User: The target is bacterial galactose oxidase, possibly just one domain of it.

Target sequence: MIIWGGYDSSGFLDTGGRYDSSGDTWASTSTTSVPVARCYHTAVWSGSEMIIWGGFDGSNYLDTGGNYYPGSDSWTATSTTDVPPGRIYHTAVWDDSDYMIVWGGLDSSDDLDSGGKYCPP

Starting minibinder: ETDIEKIKKAIRKAEKALKKFFKKLGKKEVWSSGLLFKDDEDIIVFIAEVTYESDDDEETVTKEGIAQFKGKRYIAELKNGEVTVEER

Reply: Every structure here, and every gain, loss or tie, is a computed estimate rather than a measurement.

User: How does Gly34Val/Leu36Val, in the binder's first strand, fare?

Reply: It ranks better and becomes the working design. Gly34 only grazes the target, whereas Val34 forms a backbone hydrogen bond with target Trp4 and rests against His41 and Ala43. Val36 preserves leucine's backbone bond to target Ile2 and its packing with Trp45 and Met50. Valine suits strands, so either replacement may help.

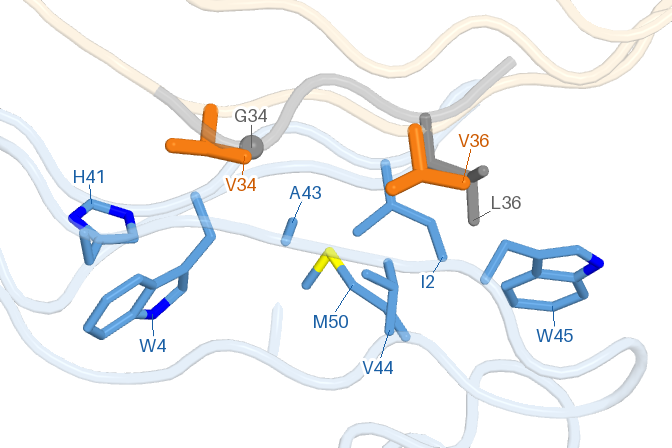
Gly34Val/Leu36Val near target Ile2, Trp4, His41 and Trp45, with old side chains gray, new ones orange and target residues blue. In every panel, a dashed line is a polar contact in that particular model; the text counts only contacts that most of the models share.

User: What about Ala17Asn/Glu29Asn/Gln68Ile?

Reply: That candidate ranks far worse. Ala17, in the binder's first helix, nestles against target Tyr19 and Trp26 and hydrogen-bonds to Trp26 through its backbone. Asn17 touches Met1 and Tyr19 but loses Trp26, perhaps for lack of room. Binder positions 29 and 68 have little target contact before or after.

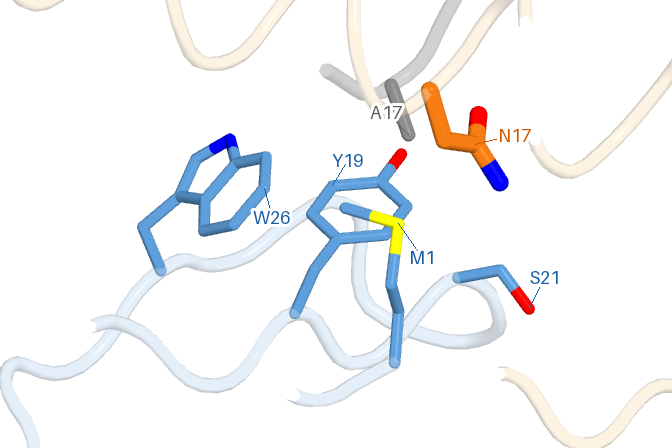
Ala17Asn with target Met1, Tyr19, Ser21 and Trp26.

User: And Phe21Leu/Lys27Phe/Leu35Phe?

Reply: It ranks far worse. In the helix, Leu21 retains target Ile3 and Trp26 but misses Gly17, which the flat phenylalanine ring covers. In the following loop, Phe27 cannot reproduce lysine's salt bridge to target Asp8. Either loss could outweigh Phe35's added packing with target Met1 and Ile3.

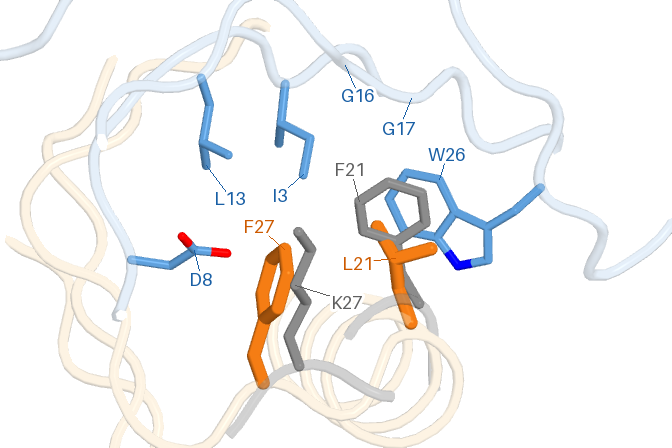
Phe21Leu/Lys27Phe with target Ile3, Asp8, Gly17 and Trp26.

User: What does Ala14Asp/Phe21Trp/Val36Gln do?

Reply: The ranking is about the same, so the working design stays. Asp14 touches target Met1 as alanine does. Trp21 still covers target Gly17 and Trp26, trading Ile3 for Ser28. Gln36 gives up the backbone bond to target Ile2 and the packing with Trp45 and Met50; the contacts don't explain why this costs so little.

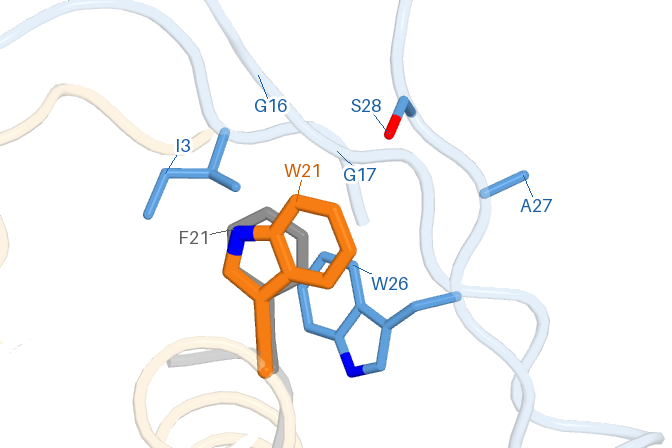
Phe21Trp with target Ile3, Gly17, Trp26 and Ser28.

User: How about Leu18Ile/Phe22Tyr/Glu29Asp?

Reply: This ranks better, and all three replacements carry forward. In the helix, Ile18 keeps only target Ile3 from leucine's broader contact with Met1, Ile3 and Trp26. Tyr22 meets Ile3 as phenylalanine does, and Asp29 stays peripheral. Elsewhere, binder Lys20 gains a hydrogen bond to target Asp24's backbone, while binder Ser32 and Val34 reach target Cys39 and Thr42, respectively. The benefit may come from subtly better seating.

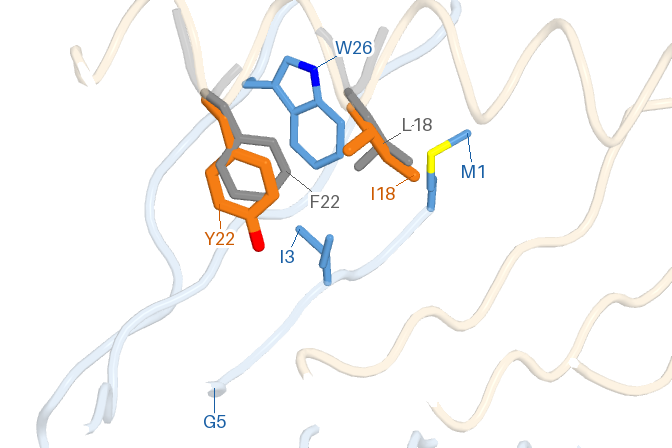
Leu18Ile/Phe22Tyr with target Met1, Ile3, Gly5 and Trp26.

User: Where does Asp29Arg/Leu35Val/Glu49Asn land?

Reply: About level, and it is not adopted. Val35 adds target Ile3 to leucine's contact with Met1. Binder positions 29 and 49, in the first and second strands, only skim the target either way, which may explain why changing their charges matters little here.

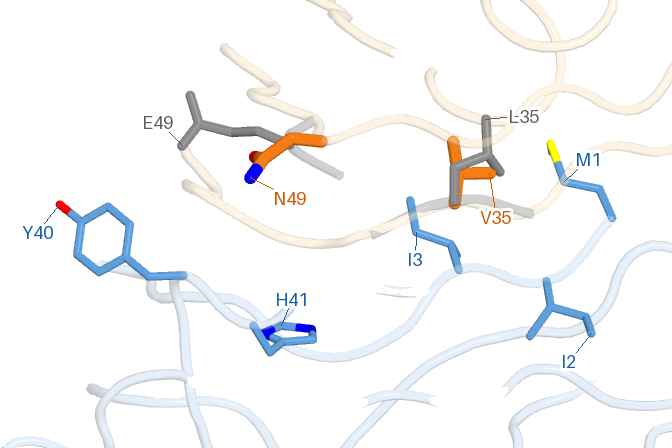
Leu35Val/Glu49Asn with target Met1, Ile3, Tyr40 and His41.

User: What happens with Lys27Asp/Arg73Gly?

Reply: The candidate ranks far worse. Binder Lys27 loses its salt bridge to target Asp8. Removing Arg73, in the binder's fourth strand, sacrifices a salt bridge to target Asp96 and a hydrogen bond to Trp94's backbone. These acidic target sites probably favor positive partners, though glycine could also loosen the strand.

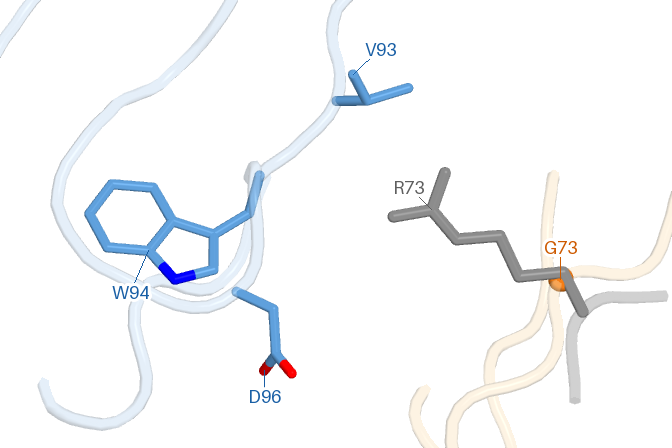
Arg73Gly with target Val93, Trp94 and Asp96.

User: And Trp31Lys/Val34Gly, in the first strand?

Reply: It ranks far worse. Backbone bonds to target Tyr7 and Trp4 survive, but Gly34 has no side chain to lay against His41, Thr42 and Ala43. Lys31 contacts target Cys39 and Tyr40 instead of tryptophan's partners, Tyr7 and Asp8, and binder Ser32 loses its packing there. The gap at position 34 is a plausible cause.

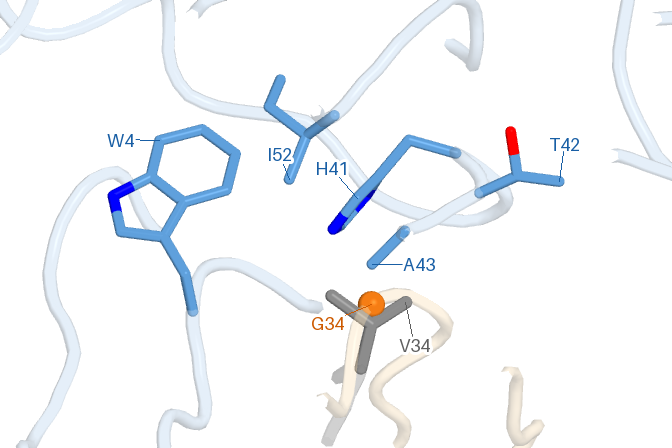
Val34Gly with target Trp4, His41, Thr42 and Ala43.

User: How does Ala17Leu/Val30Ala/Ile44Met compare?

Reply: It ranks worse. Leu17 keeps target Met1, Tyr19 and Trp26 as neighbors but loses the backbone bond to Trp26, and binder Lys20's bond to target Asp24's backbone also goes. Extra bulk may nudge the helix away. Ala30 loses valine's contact with target Leu13, while Met44 gains one with target Trp45.

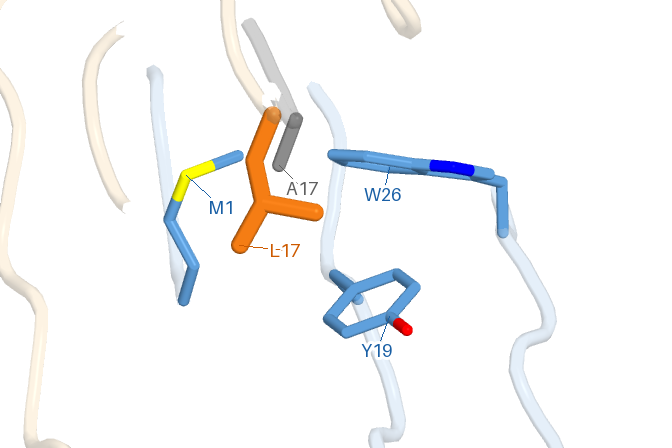
Ala17Leu with target Met1, Tyr19 and Trp26.

User: What about Leu35Trp/Val36Ile?

Reply: This pair ranks far worse, despite touching more of the target. Trp35 adds target Ile3 to Met1, and Ile36 adds target Ala43 and Val44 to valine's contacts. Binder Lys20 loses its hydrogen bond to target Asp24's backbone. Crowding is possible, but the contacts don't account for so large a drop.

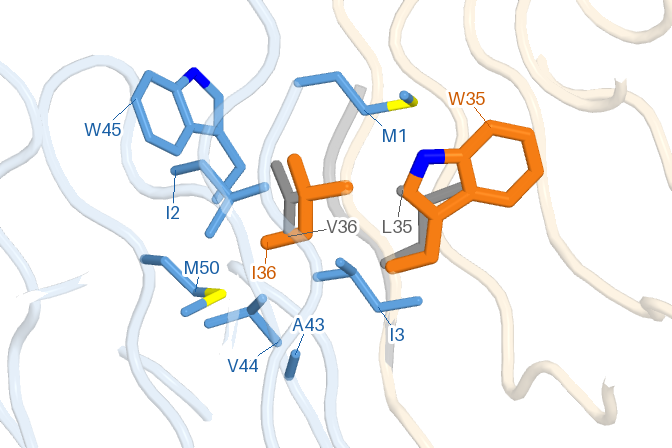
Leu35Trp/Val36Ile with target Met1, Ile3, Ala43 and Trp45.

User: And Phe21Leu/Asp29Arg/Phe37Glu?

Reply: It ranks far worse, and the binder settles in a different position. Leu21 retains only target Trp26, losing Ile3, Gly16 and Gly17, and Glu37 abandons phenylalanine's contact with target Met1. Binder Ala17 also leaves Trp26. Arg29 gains a hydrogen bond to target Gly5's backbone and touches Leu13, apparently too little to offset the lost aromatic packing.

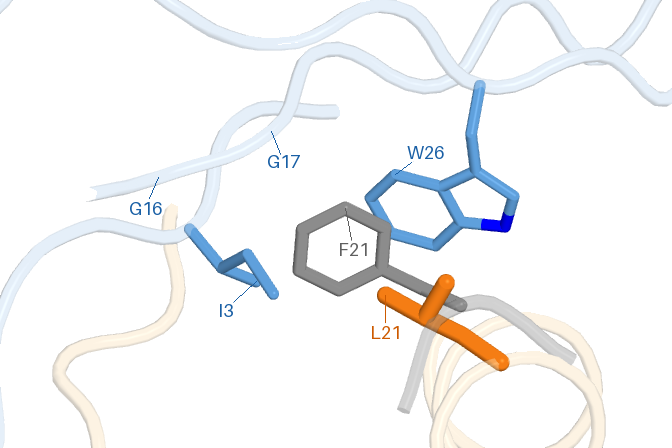
Phe21Leu with target Ile3, Gly16, Gly17 and Trp26.

User: What comes of Ala17Ile/Asp29Asn/Val34Leu?

Reply: The candidate ranks far worse, with no reliable placement on the target, so its contacts cannot be read. It enlarges both Ala17, which faces target Trp26, and Val34, which faces target His41. Crowding at position 17 would fit the asparagine and leucine results there, but remains a guess.

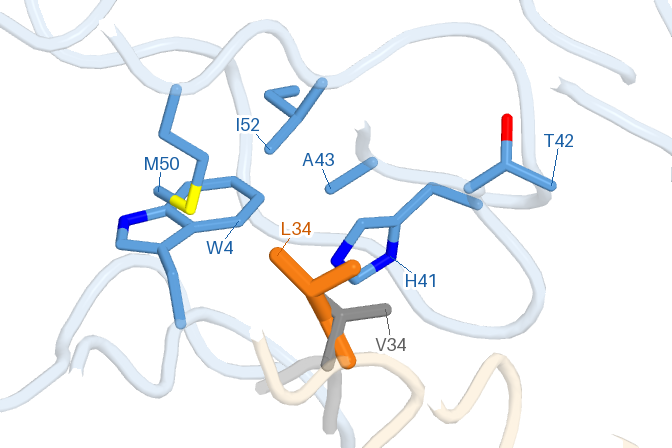
Val34Leu with target Trp4, His41, Thr42 and Ala43.

User: How does Lys20Arg/Ala48Ile/Gln68Arg do?

Reply: It ranks far worse, and its bound arrangement is too uncertain to interpret. In the working design, Lys20 makes a salt bridge and a hydrogen bond with target Asp24, Ala48 brushes target His41, and Gln68 has no lasting target partner. Arginine preserves the charge at position 20, and the cause is unresolved.

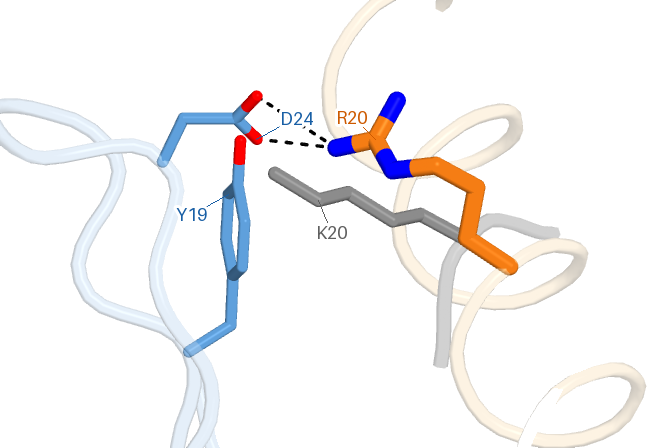
Lys20Arg with target Tyr19 and Asp24.

User: What about Phe21Trp/Leu35Gln/Glu49Lys?

Reply: That one ranks far worse. Trp21 keeps target Ile3, Gly17 and Trp26 but loses Gly16. Polar Gln35 only grazes target Met1, and Lys49 remains peripheral. Binder Ser32 and Ser33 lose packing too. Since Trp21 appears in an earlier tie, losing the hydrophobic side chain at position 35 is the likelier cause, though unproven.

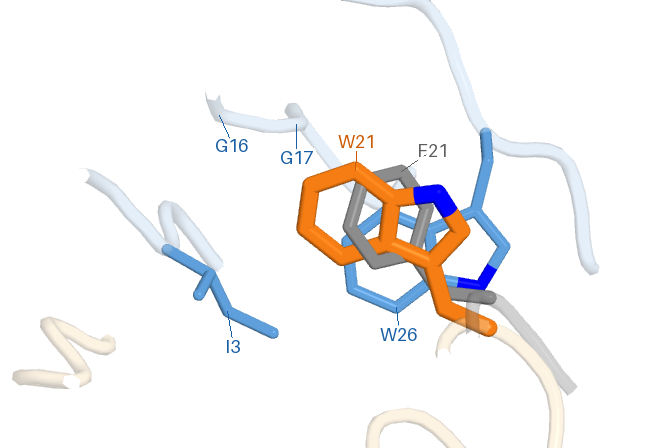
Phe21Trp with target Ile3, Gly16, Gly17 and Trp26.

User: And Trp31Asn/Ser32Gly/Lys63Leu?

Reply: It ranks better and becomes the working design. Asn31 keeps the backbone bond to target Tyr7 without tryptophan's packing. Ser32 contacts target Cys39 and Tyr40 and hydrogen-bonds to Tyr40's backbone; Gly32 instead bonds to Tyr40 backbone to backbone, possibly helped by glycine's flexibility. Binder Ile47 gains target Trp45, and binder Glu49 gains Tyr40. Position 63 stays off the interface, and no single replacement can be credited.

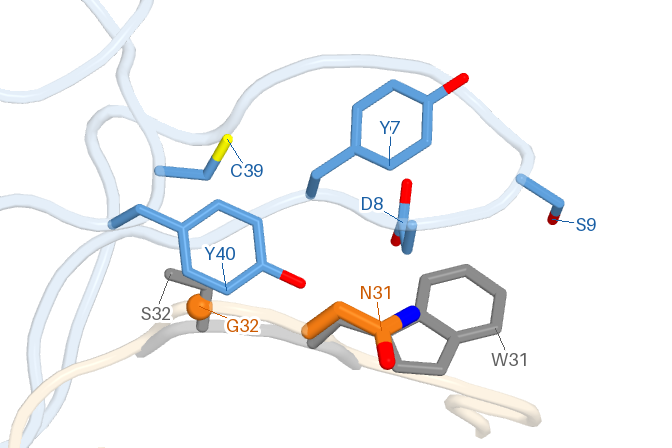
Trp31Asn/Ser32Gly with target Tyr7, Asp8, Cys39 and Tyr40.

User: How does Tyr22Phe/Val34Leu/Leu35Ile fare?

Reply: It ranks worse, although the replaced positions keep their partners and Ile35 adds target Ile3. The losses lie elsewhere: binder Ala17 leaves target Met1, binder Ile47 leaves target Trp45, and binder Arg73 loses its salt bridge to target Asp96. Altered side-chain shapes may disturb the fit indirectly.

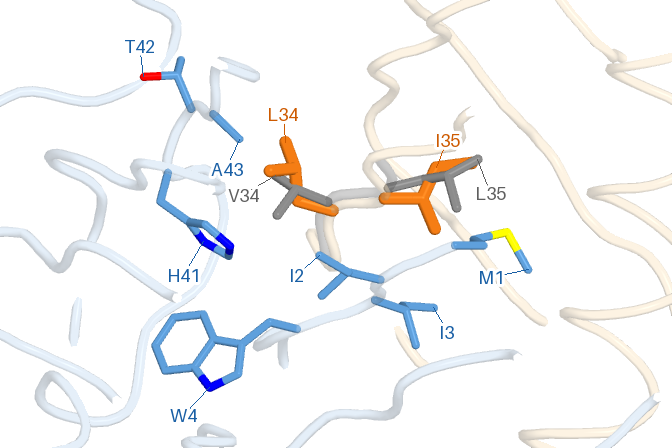
Val34Leu/Leu35Ile with target Met1, Ile3, Trp4 and His41.

User: What does Tyr22Phe/Gly32Ala/Ile47Ala give?

Reply: A candidate that ranks far worse and sits differently on the target. Phe22 still meets target Ile3, but Ala32 exchanges the backbone bond with target Tyr40 for contact with Ile3. In the second strand, Ala47 no longer reaches target Ala43, Val44 and Trp45. Losing either anchor could let the binder slide.

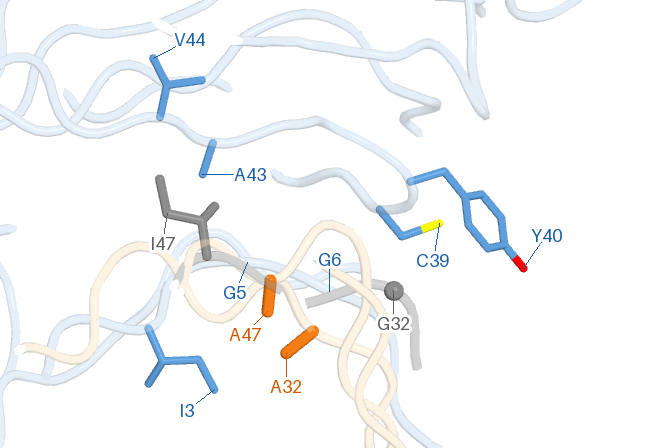
Gly32Ala/Ile47Ala with target Ile3, Tyr40, Ala43 and Val44.

User: And Val34Lys/Val36Leu/Phe37Tyr?

Reply: It ranks about the same, leaving the working design unchanged. Lys34 preserves valine's contacts, probably through its hydrocarbon stem, and adds a hydrogen bond to target His41's backbone. Leu36 keeps valine's contacts and adds packing with target Ile2, while Tyr37 still meets target Met1. Binder Ile47 loses target Trp45.

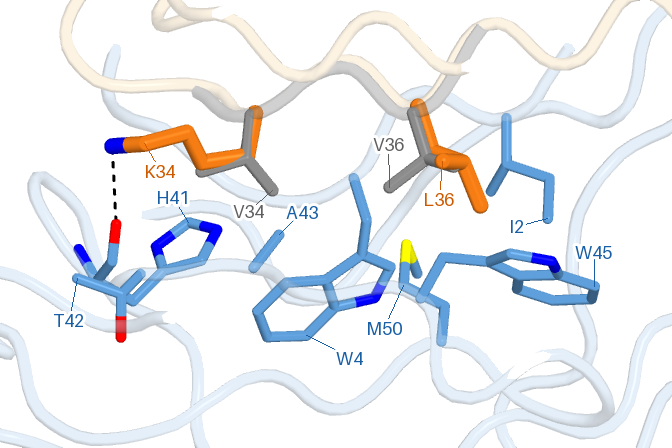
Val34Lys/Val36Leu with target Ile2, Trp4, His41 and Trp45.

User: Which design is best overall, and what does this target want?

Reply: The best carries Leu18Ile/Phe22Tyr/Glu29Asp/Trp31Asn/Ser32Gly/Gly34Val/Leu36Val/Lys63Leu. It ranks far better than the start and has a confidently predicted interface, though real binding is unknown.

Final sequence: ETDIEKIKKAIRKAEKAIKKFYKKLGKKDVNGSVLVFKDDEDIIVFIAEVTYESDDDEETVTLEGIAQFKGKRYIAELKNGEVTVEER

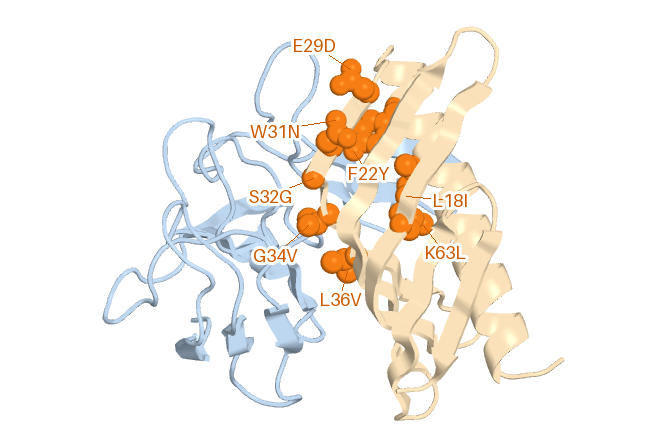
The final complex, with the target pale blue, the binder pale orange and side chains that differ from the start as orange spheres.

The predictions favor a binder strand whose positions 31, 32, 34 and 36 bond backbone to backbone with target Tyr7, Tyr40, Trp4 and Ile2, respectively. They prefer glycine at 32, and at 34 a side chain that covers target His41, Thr42 and Ala43: valine suits it, lysine is tolerated, and leucine appears only in poorer candidates. Moderate hydrophobic side chains suit binder positions 35 and 47, facing target Met1 and the Ala43 to Trp45 stretch. Position 36 seems more permissive.

In the binder's helix, they favor small Ala17 against target Trp26, an aromatic ring at 21 over target Gly17 and Trp26, and Ile18 and Tyr22 beside target Ile3. Binder Lys20, Lys27 and Arg73 supply positive partners for target Asp24, Asp8 and Asp96.

Because replacements come in groups, these preferences are inferences. The predictions argue against enlarging binder position 17, using leucine at 21, placing bulky or polar residues at 35, trimming 34 or 47, and removing the salt bridges.